The target is a ChaB family protein from Cyanobacteriota: MAPEQQQEQNLPQEAQQLPESAQKIFQAAMRSAQSDGLSQEGAMNVAWTTVKHDYIQGSDGKWQRKPEDEHRYKSTVVSGN

The starting nanobody, numbered sequentially along its chain: QVQLVESGGGSVQAGGSLRLSCAASGVTSSTLSLGWFRQAPGKQREFVAAIGLSNGDTYYADSVKGRFTITRDNAKNTMYLQMDSLKPEDTAVYYCNAFGRLGLLPFKTYWGQGTQVTVSS

This is the structural model for those sequences.
Amino acid sequence: MAPEQQQEQNLPQEAQQLPESAQKIFQAAMRSAQSDGLSQEGAMNVAWTTVKHDYIQGSDGKWQRKPEDEHRYKSTVVSGN
Amino acid sequence: QVQLVESGGGSVQAGGSLRLSCAASGVTSSTLSLGWFRQAPGKQREFVAAIGLSNGDTYYADSVKGRFTITRDNAKNTMYLQMDSLKPEDTAVYYCNAFGRLGLLPFKTYWGQGTQVTVSS
Repeated sequence: MAPEQQQEQNLPQEAQQLPESAQKIFQAAMRSAQSDGLSQEGAMNVAWTTVKHDYIQGSDGKWQRKPEDEHRYKSTVVSGN
Repeated sequence: QVQLVESGGGSVQAGGSLRLSCAASGVTSSTLSLGWFRQAPGKQREFVAAIGLSNGDTYYADSVKGRFTITRDNAKNTMYLQMDSLKPEDTAVYYCNAFGRLGLLPFKTYWGQGTQVTVSS
């Protein structure tokens, strides 16, 4: 078992469902938070908060980018998949 | 740029309650979340609770679920942590924190000075 599998992506299994761009944002937020001294759990929470700022998970389980003005909407445009 | 000032810490007997406040100044649309962490002597700083600023979603560590409640007063940019059913293991310095975006990928974490919570049996 390679150490990179546990830390390399800073990308838990639940986050692997994110579009590639959101995964990069998640990982960047994880690295930044851990560098600033947050625990693993804290870093994950801020990384999820960061992704959920720009993305929303639809009823089908797929993540989609929010509209720019972010409000109540039903459109499910999938740019990453 | 974000400045955080905690208040409301103190001593309380087990089973009691405390309410922490975090006054946040300099919050902008780049500020993504506000939250609470705590650090007991000899331990790493651990997550307690957080609230996302765009959608209001809340998150809690398993050790505090059902006992702690995070809320935010949008008008005052003040965040609160209501702590009920306190236990001695909740004794720690509690820190308010903010996490914000500096650009597409760069981020920054801001910390307050900390407020002591002591729970005696």

All structures and binding effects described here are predicted by computation rather than measured.

## Trial 1: S54F/F99W

The binder's Ser54 in CDR2 and Phe99 in CDR3 have no assignable contacts, because the starting design cannot be placed reliably. Together, S54F/F99W is predicted to be helpful and becomes the current lead. Phe54 rests against target Thr49, Lys52 and His53, while Trp99 covers target Ala29, Ser32, Ala33 and Val46 and hydrogen-bonds to Thr50. Larger side chains plausibly bury more helical surface, though this trial cannot divide the credit.

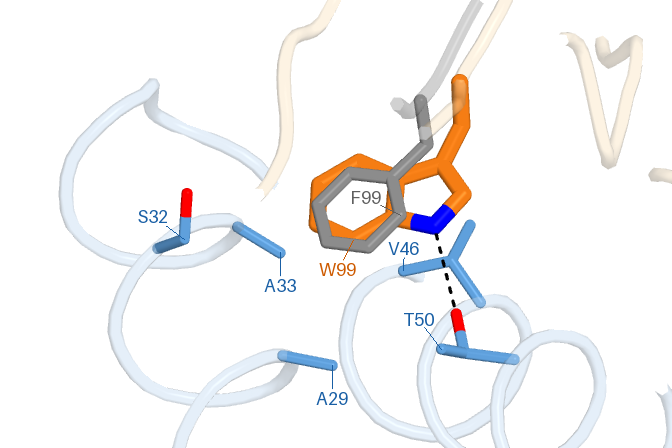
F99W by target Ala29, Ser32, Ala33, Val46 and Thr50, with the old side chain gray, the new orange and target residues blue. In every panel, a dashed line is a polar contact in that particular model; the text follows the consensus of the predictions, so the two can differ.

## Trial 2: T109P

Thr109 in CDR3 hydrogen-bonds to target Asp36 and lies against Asp36 and Leu38. With T109P, predicted affinity decreases sharply, and the lead stands. No dependable pose remains, perhaps because proline has neither a hydroxyl nor a backbone NH to donate.

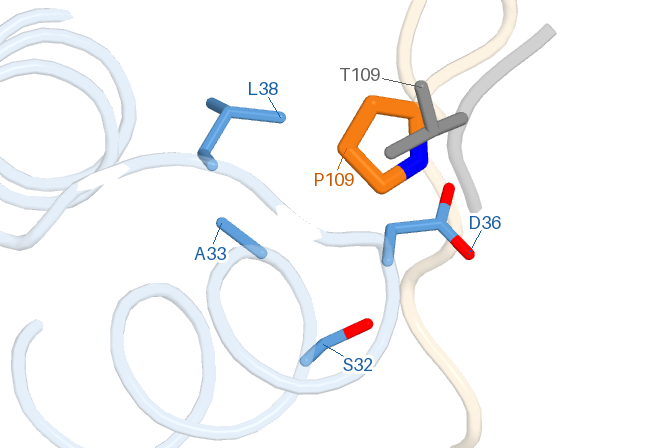
T109P near target Asp36 and Leu38.

## Trial 3: L32F

Leu32 in CDR1 nestles against target Thr50 and His53. L32F brings a large predicted loss and is dropped. The binder's placement becomes uncertain, suggesting that a rigid ring fits this spot less well than leucine.

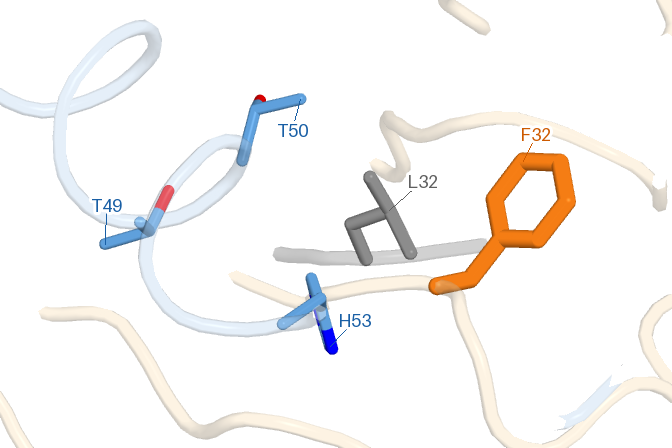
L32F beside target Thr49, Thr50 and His53.

## Trial 4: L32N/W99Y

This pair replaces Leu32, which touches target Thr50 and His53, and Trp99, which spans target Ala29, Ser32, Ala33 and Val46 and bonds to Thr50. L32N/W99Y is computed to be highly unfavorable and is discarded. No clear complex emerges; both substitutions reduce nonpolar surface, and either could be responsible.

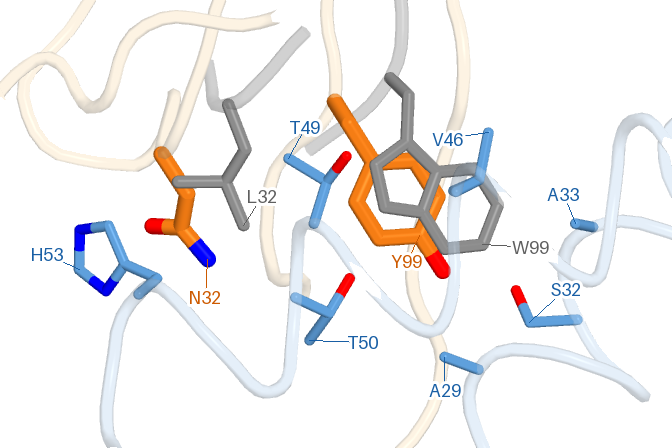
L32N/W99Y with target residues including Ala29, Val46, Thr50 and His53.

## Trial 5: F107L

Phe107 in CDR3 lies across target Ala28, Ala29, Ser32 and Thr50. F107L is predicted to diminish binding greatly, so phenylalanine stays. The pose is no longer well defined. Small target side chains probably leave a shallow surface that a broad ring covers better.

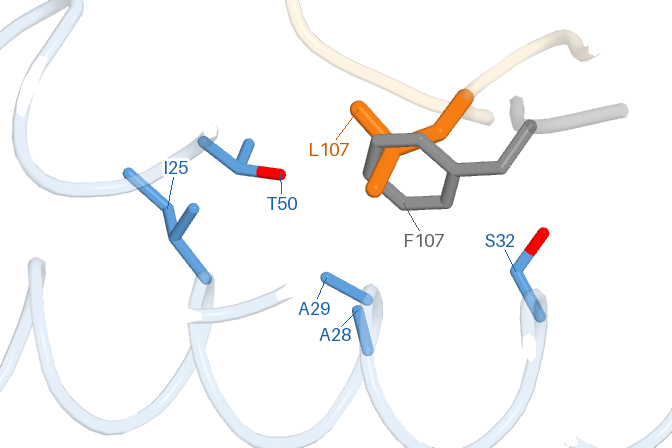
F107L near target Ala28, Ala29, Ser32 and Thr50.

## Trial 6: D57N

Asp57 in CDR2 only grazes target Lys52. D57N is predicted to be very harmful and is set aside. The binder has no convincing placement. Losing a negative charge near lysine may matter, but so faint a contact hardly explains the size of the effect.

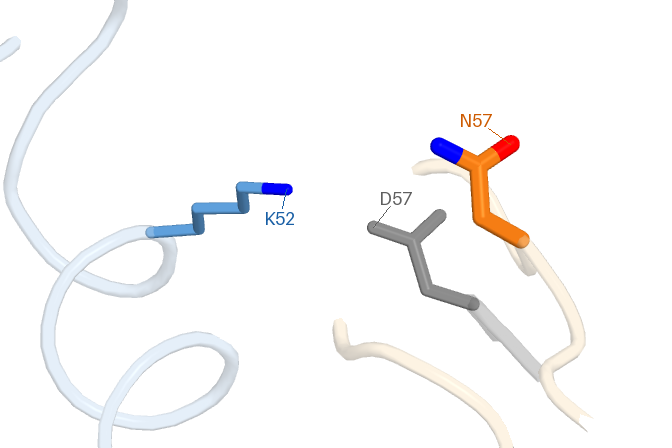
D57N beside target Lys52.

## Trial 7: Y59K

Tyr59 in CDR2 leans on target Asn45. Predicted affinity increases with Y59K, which joins the current lead. Lys59 touches the same residue, so a ring appears unnecessary here, but the contacts do not explain the gain.

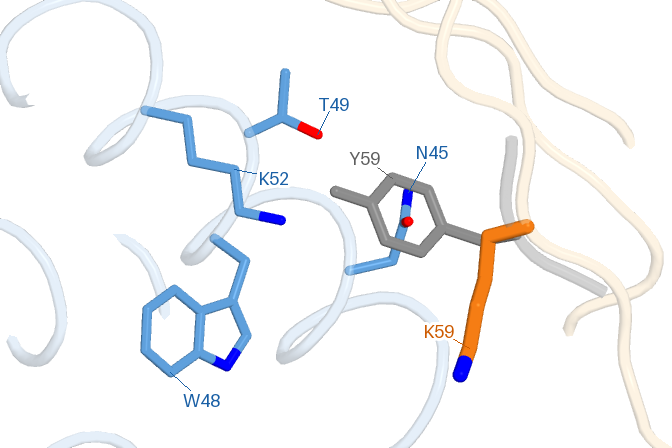
Y59K near target Asn45, Trp48, Thr49 and Lys52.

## Trial 8: S33V

Ser33 in CDR1 brushes target Asn45, Val46 and Thr49. S33V produces a steep predicted loss and is not kept. No reliable pose is found; branched valine may crowd the helix, or serine's hydroxyl may support the binder's loop.

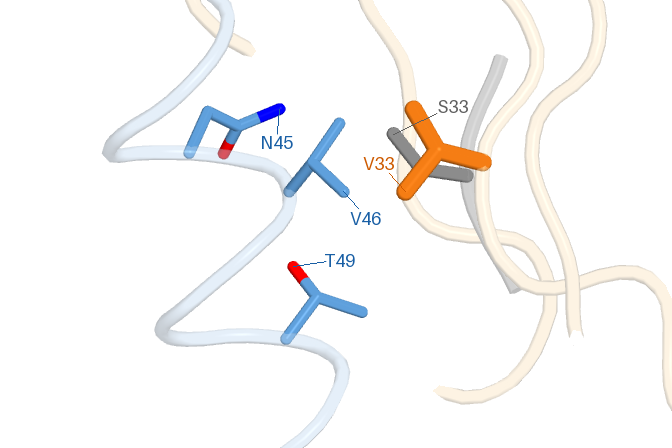
S33V facing target Asn45, Val46 and Thr49.

## Trial 9: W99Y

W99Y now comes alone, replacing the indole that covers target Ala29, Ser32, Ala33 and Val46 and bonds to Thr50. It is computed to be strongly unfavorable, and tryptophan remains. The pose is unresolved, as with phenylalanine here in the starting design. Single rings probably cannot match the indole's breadth and hydrogen-bond geometry. This substitution could account for trial 4 by itself.

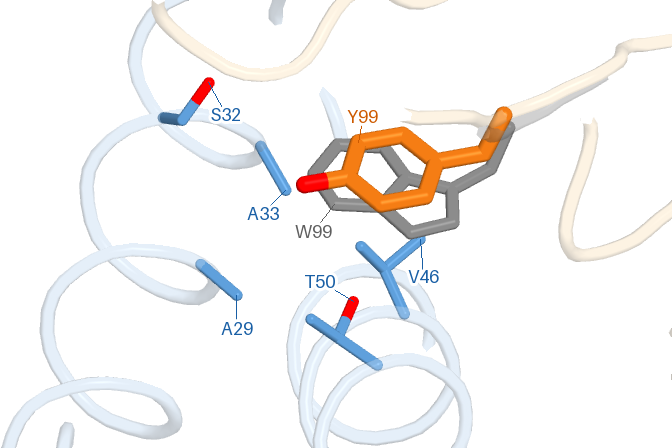
W99Y with target Ala29, Ser32, Ala33, Val46 and Thr50.

## Trial 10: G52S

Gly52 in CDR2 makes no consistent target contact. G52S is predicted to boost binding and enters the current lead. Ser52 lightly touches target Thr49, and may fill a small gap or restrain a loop that glycine leaves flexible.

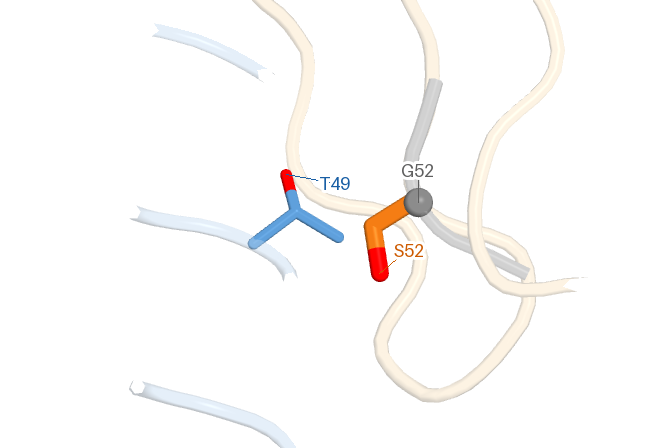
G52S next to target Thr49.

## Trial 11: S29D

Ser29 in CDR1 has no lasting contact with the target. S29D is predicted to be severely harmful, leaving the lead unchanged. The binder can no longer be positioned with confidence, which the contacts do not explain.

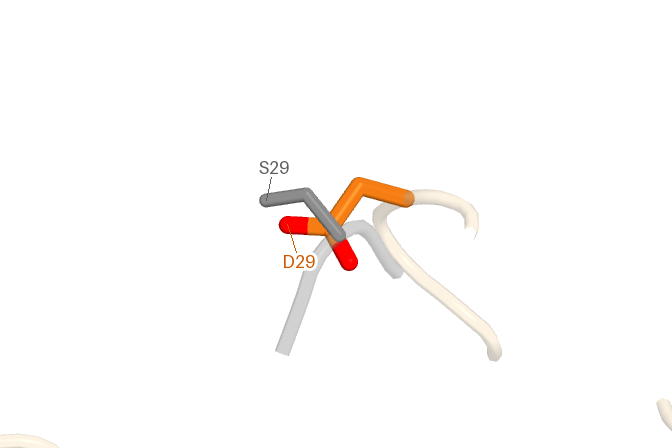
S29D overlaid on the earlier design's pose, with no target residue close enough to draw.

## Trial 12: L32G/T109K

Leu32 meets target Thr50 and His53, while Thr109 touches and hydrogen-bonds to target Asp36. Predicted affinity decreases markedly with L32G/T109K, and neither substitution is retained. There is no dependable pose. Glycine removes a packing side chain and lysine removes a hydroxyl, but their effects cannot be separated.

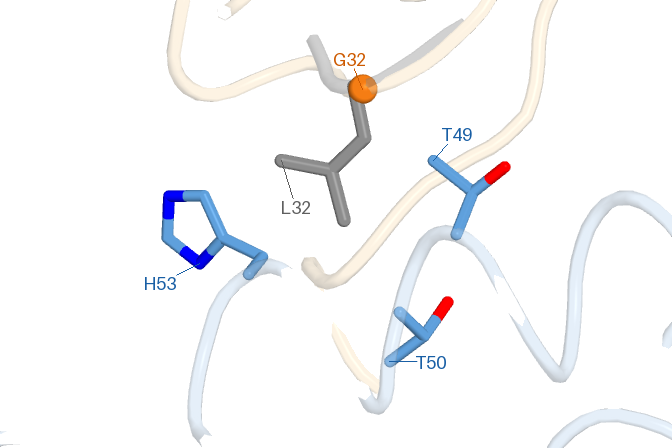
L32G overlaid on the earlier design's pose, near target Thr49, Thr50 and His53.

## Trial 13: F54S

F54S restores the original serine where Phe54 contacts target Thr49, Lys52 and His53. The result is a large predicted loss, so Phe54 stays.

Ser54 hydrogen-bonds to target His53, and other contacts shift. The backbones of binder Phe107 and Thr109 gain hydrogen bonds to target Ser32 and Asp36 respectively, and Thr109 reaches target Leu38. However, binder Phe47 loses its backbone bond to target Ser39, Arg101 its salt bridge to target Asp54, and Phe107 its packing against target Ser32. The new bonds apparently cannot compensate for the missing ring and these losses.

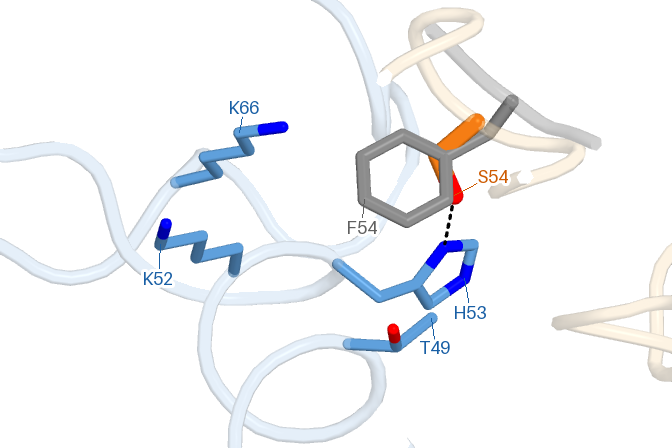
F54S near target Thr49, Lys52, His53 and Lys66.

## Trial 14: F54K

F54K puts lysine in place of the same ring on target Thr49, Lys52 and His53. It is predicted to diminish binding substantially and is rejected. No clear pose results. Like serine, lysine lacks a flat nonpolar face, and its charge may also repel target Lys52.

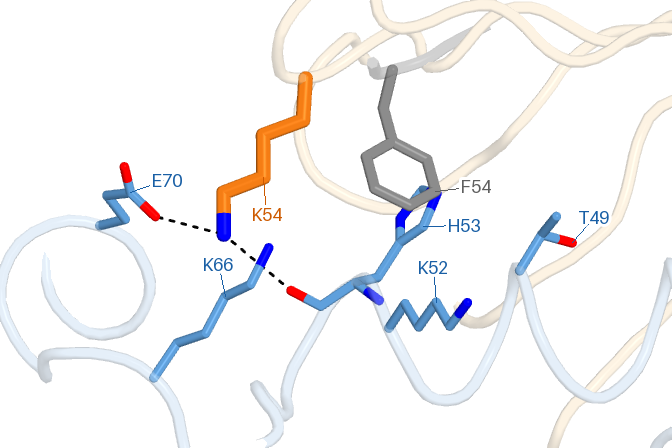
F54K among target Thr49, Lys52, His53, Lys66 and Glu70.

## Trial 15: R101L

Arg101 in CDR3 forms a salt bridge with target Asp54. R101L is computed to be very unfavorable, and arginine is retained. The placement becomes unreliable, probably because leucine cannot pair with the carboxylate.

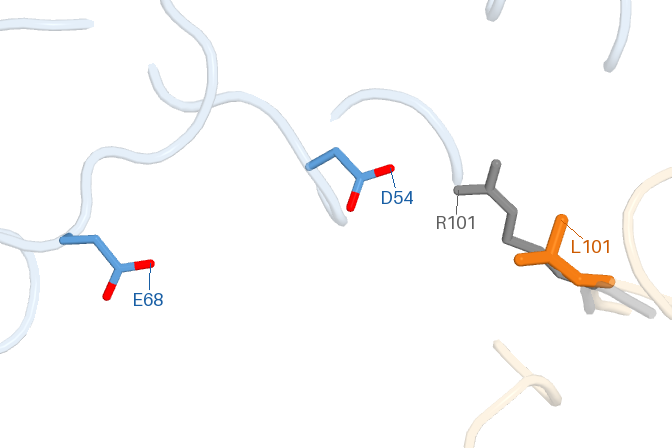
R101L near target Asp54 and Glu68.

## Trial 16: L32T

L32T shortens the side chain that sits against target Thr50 and His53. Predicted affinity decreases steeply, so the lead keeps leucine. The pose is again undefined. With phenylalanine also disfavored, this spot seems to need leucine's particular size and nonpolar shape.

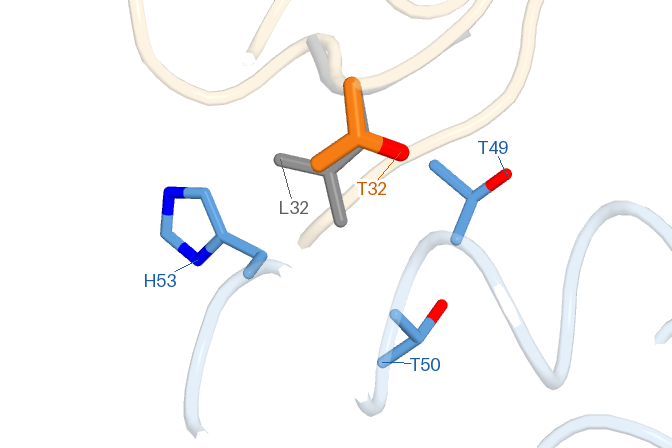
L32T overlaid on the earlier design's pose, beside target Thr49, Thr50 and His53.

## Trial 17: P106R

Pro106 in CDR3 has no persistent target contact. P106R gives a predicted gain and becomes part of the current lead. Arg106 makes no consistent contact either, but binder Leu105 now rests on target Ile25 and Ala28, and Thr109 on target Leu38. Removing proline's backbone constraint may let the loop settle closer.

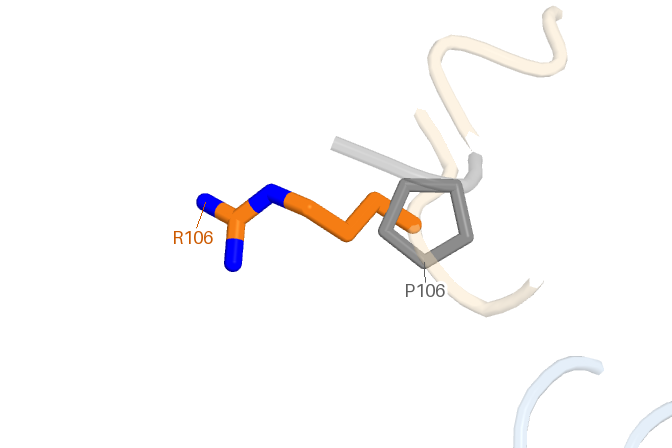
P106R, with no target residue close enough to draw.

## What the predictions favor

The best design carries G52S/S54F/Y59K/F99W/P106R. It has a confidently modelled interface and a large predicted gain over the start.

Its sequence is: QVQLVESGGGSVQAGGSLRLSCAASGVTSSTLSLGWFRQAPGKQREFVAAISLFNGDTKYADSVKGRFTITRDNAKNTMYLQMDSLKPEDTAVYYCNAWGRLGLLRFKTYWGQGTQVTVSS

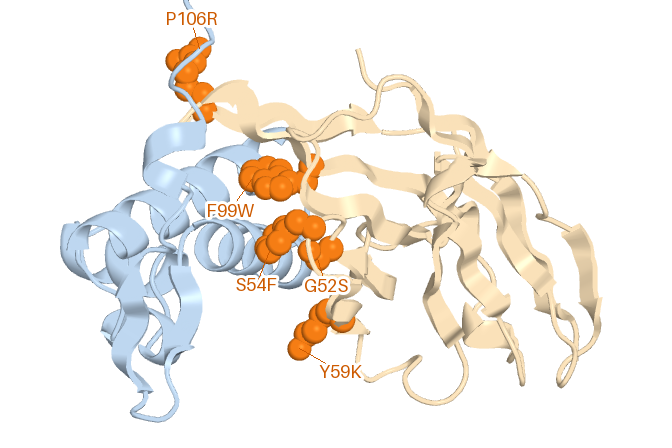
The final complex, with the target pale blue, the binder pale orange and side chains that differ from the start as orange spheres.

The predictions favor broad nonpolar side chains on the target's helices. Binder Trp99 covers target Ala29, Ala33 and Val46 and hydrogen-bonds to Thr50, with Phe107 alongside on target Ala28, Ala29, Ser32 and Thr50. Binder Leu32 and Phe54 share target His53 and its neighbors. Although never varied, binder Leu104 and Leu105 cover target Ile25, and framework Phe37, Phe47 and Trp111 extend the interface around target Leu38 and Gly42.

Polar partners are favored at the target's aspartates: binder Arg101 for a salt bridge to Asp54, and Thr109 for hydrogen bonds to Asp36. Elsewhere on the binder, the predictions prefer serine at 33 and 52, aspartate at 57, lysine at 59 and arginine over proline at 106, for less certain reasons.

They argue against shrinking the aromatics at binder positions 54, 99 and 107, changing Leu32, removing the charge at 57 or 101, and introducing aspartate at 29, valine at 33 or proline at 109.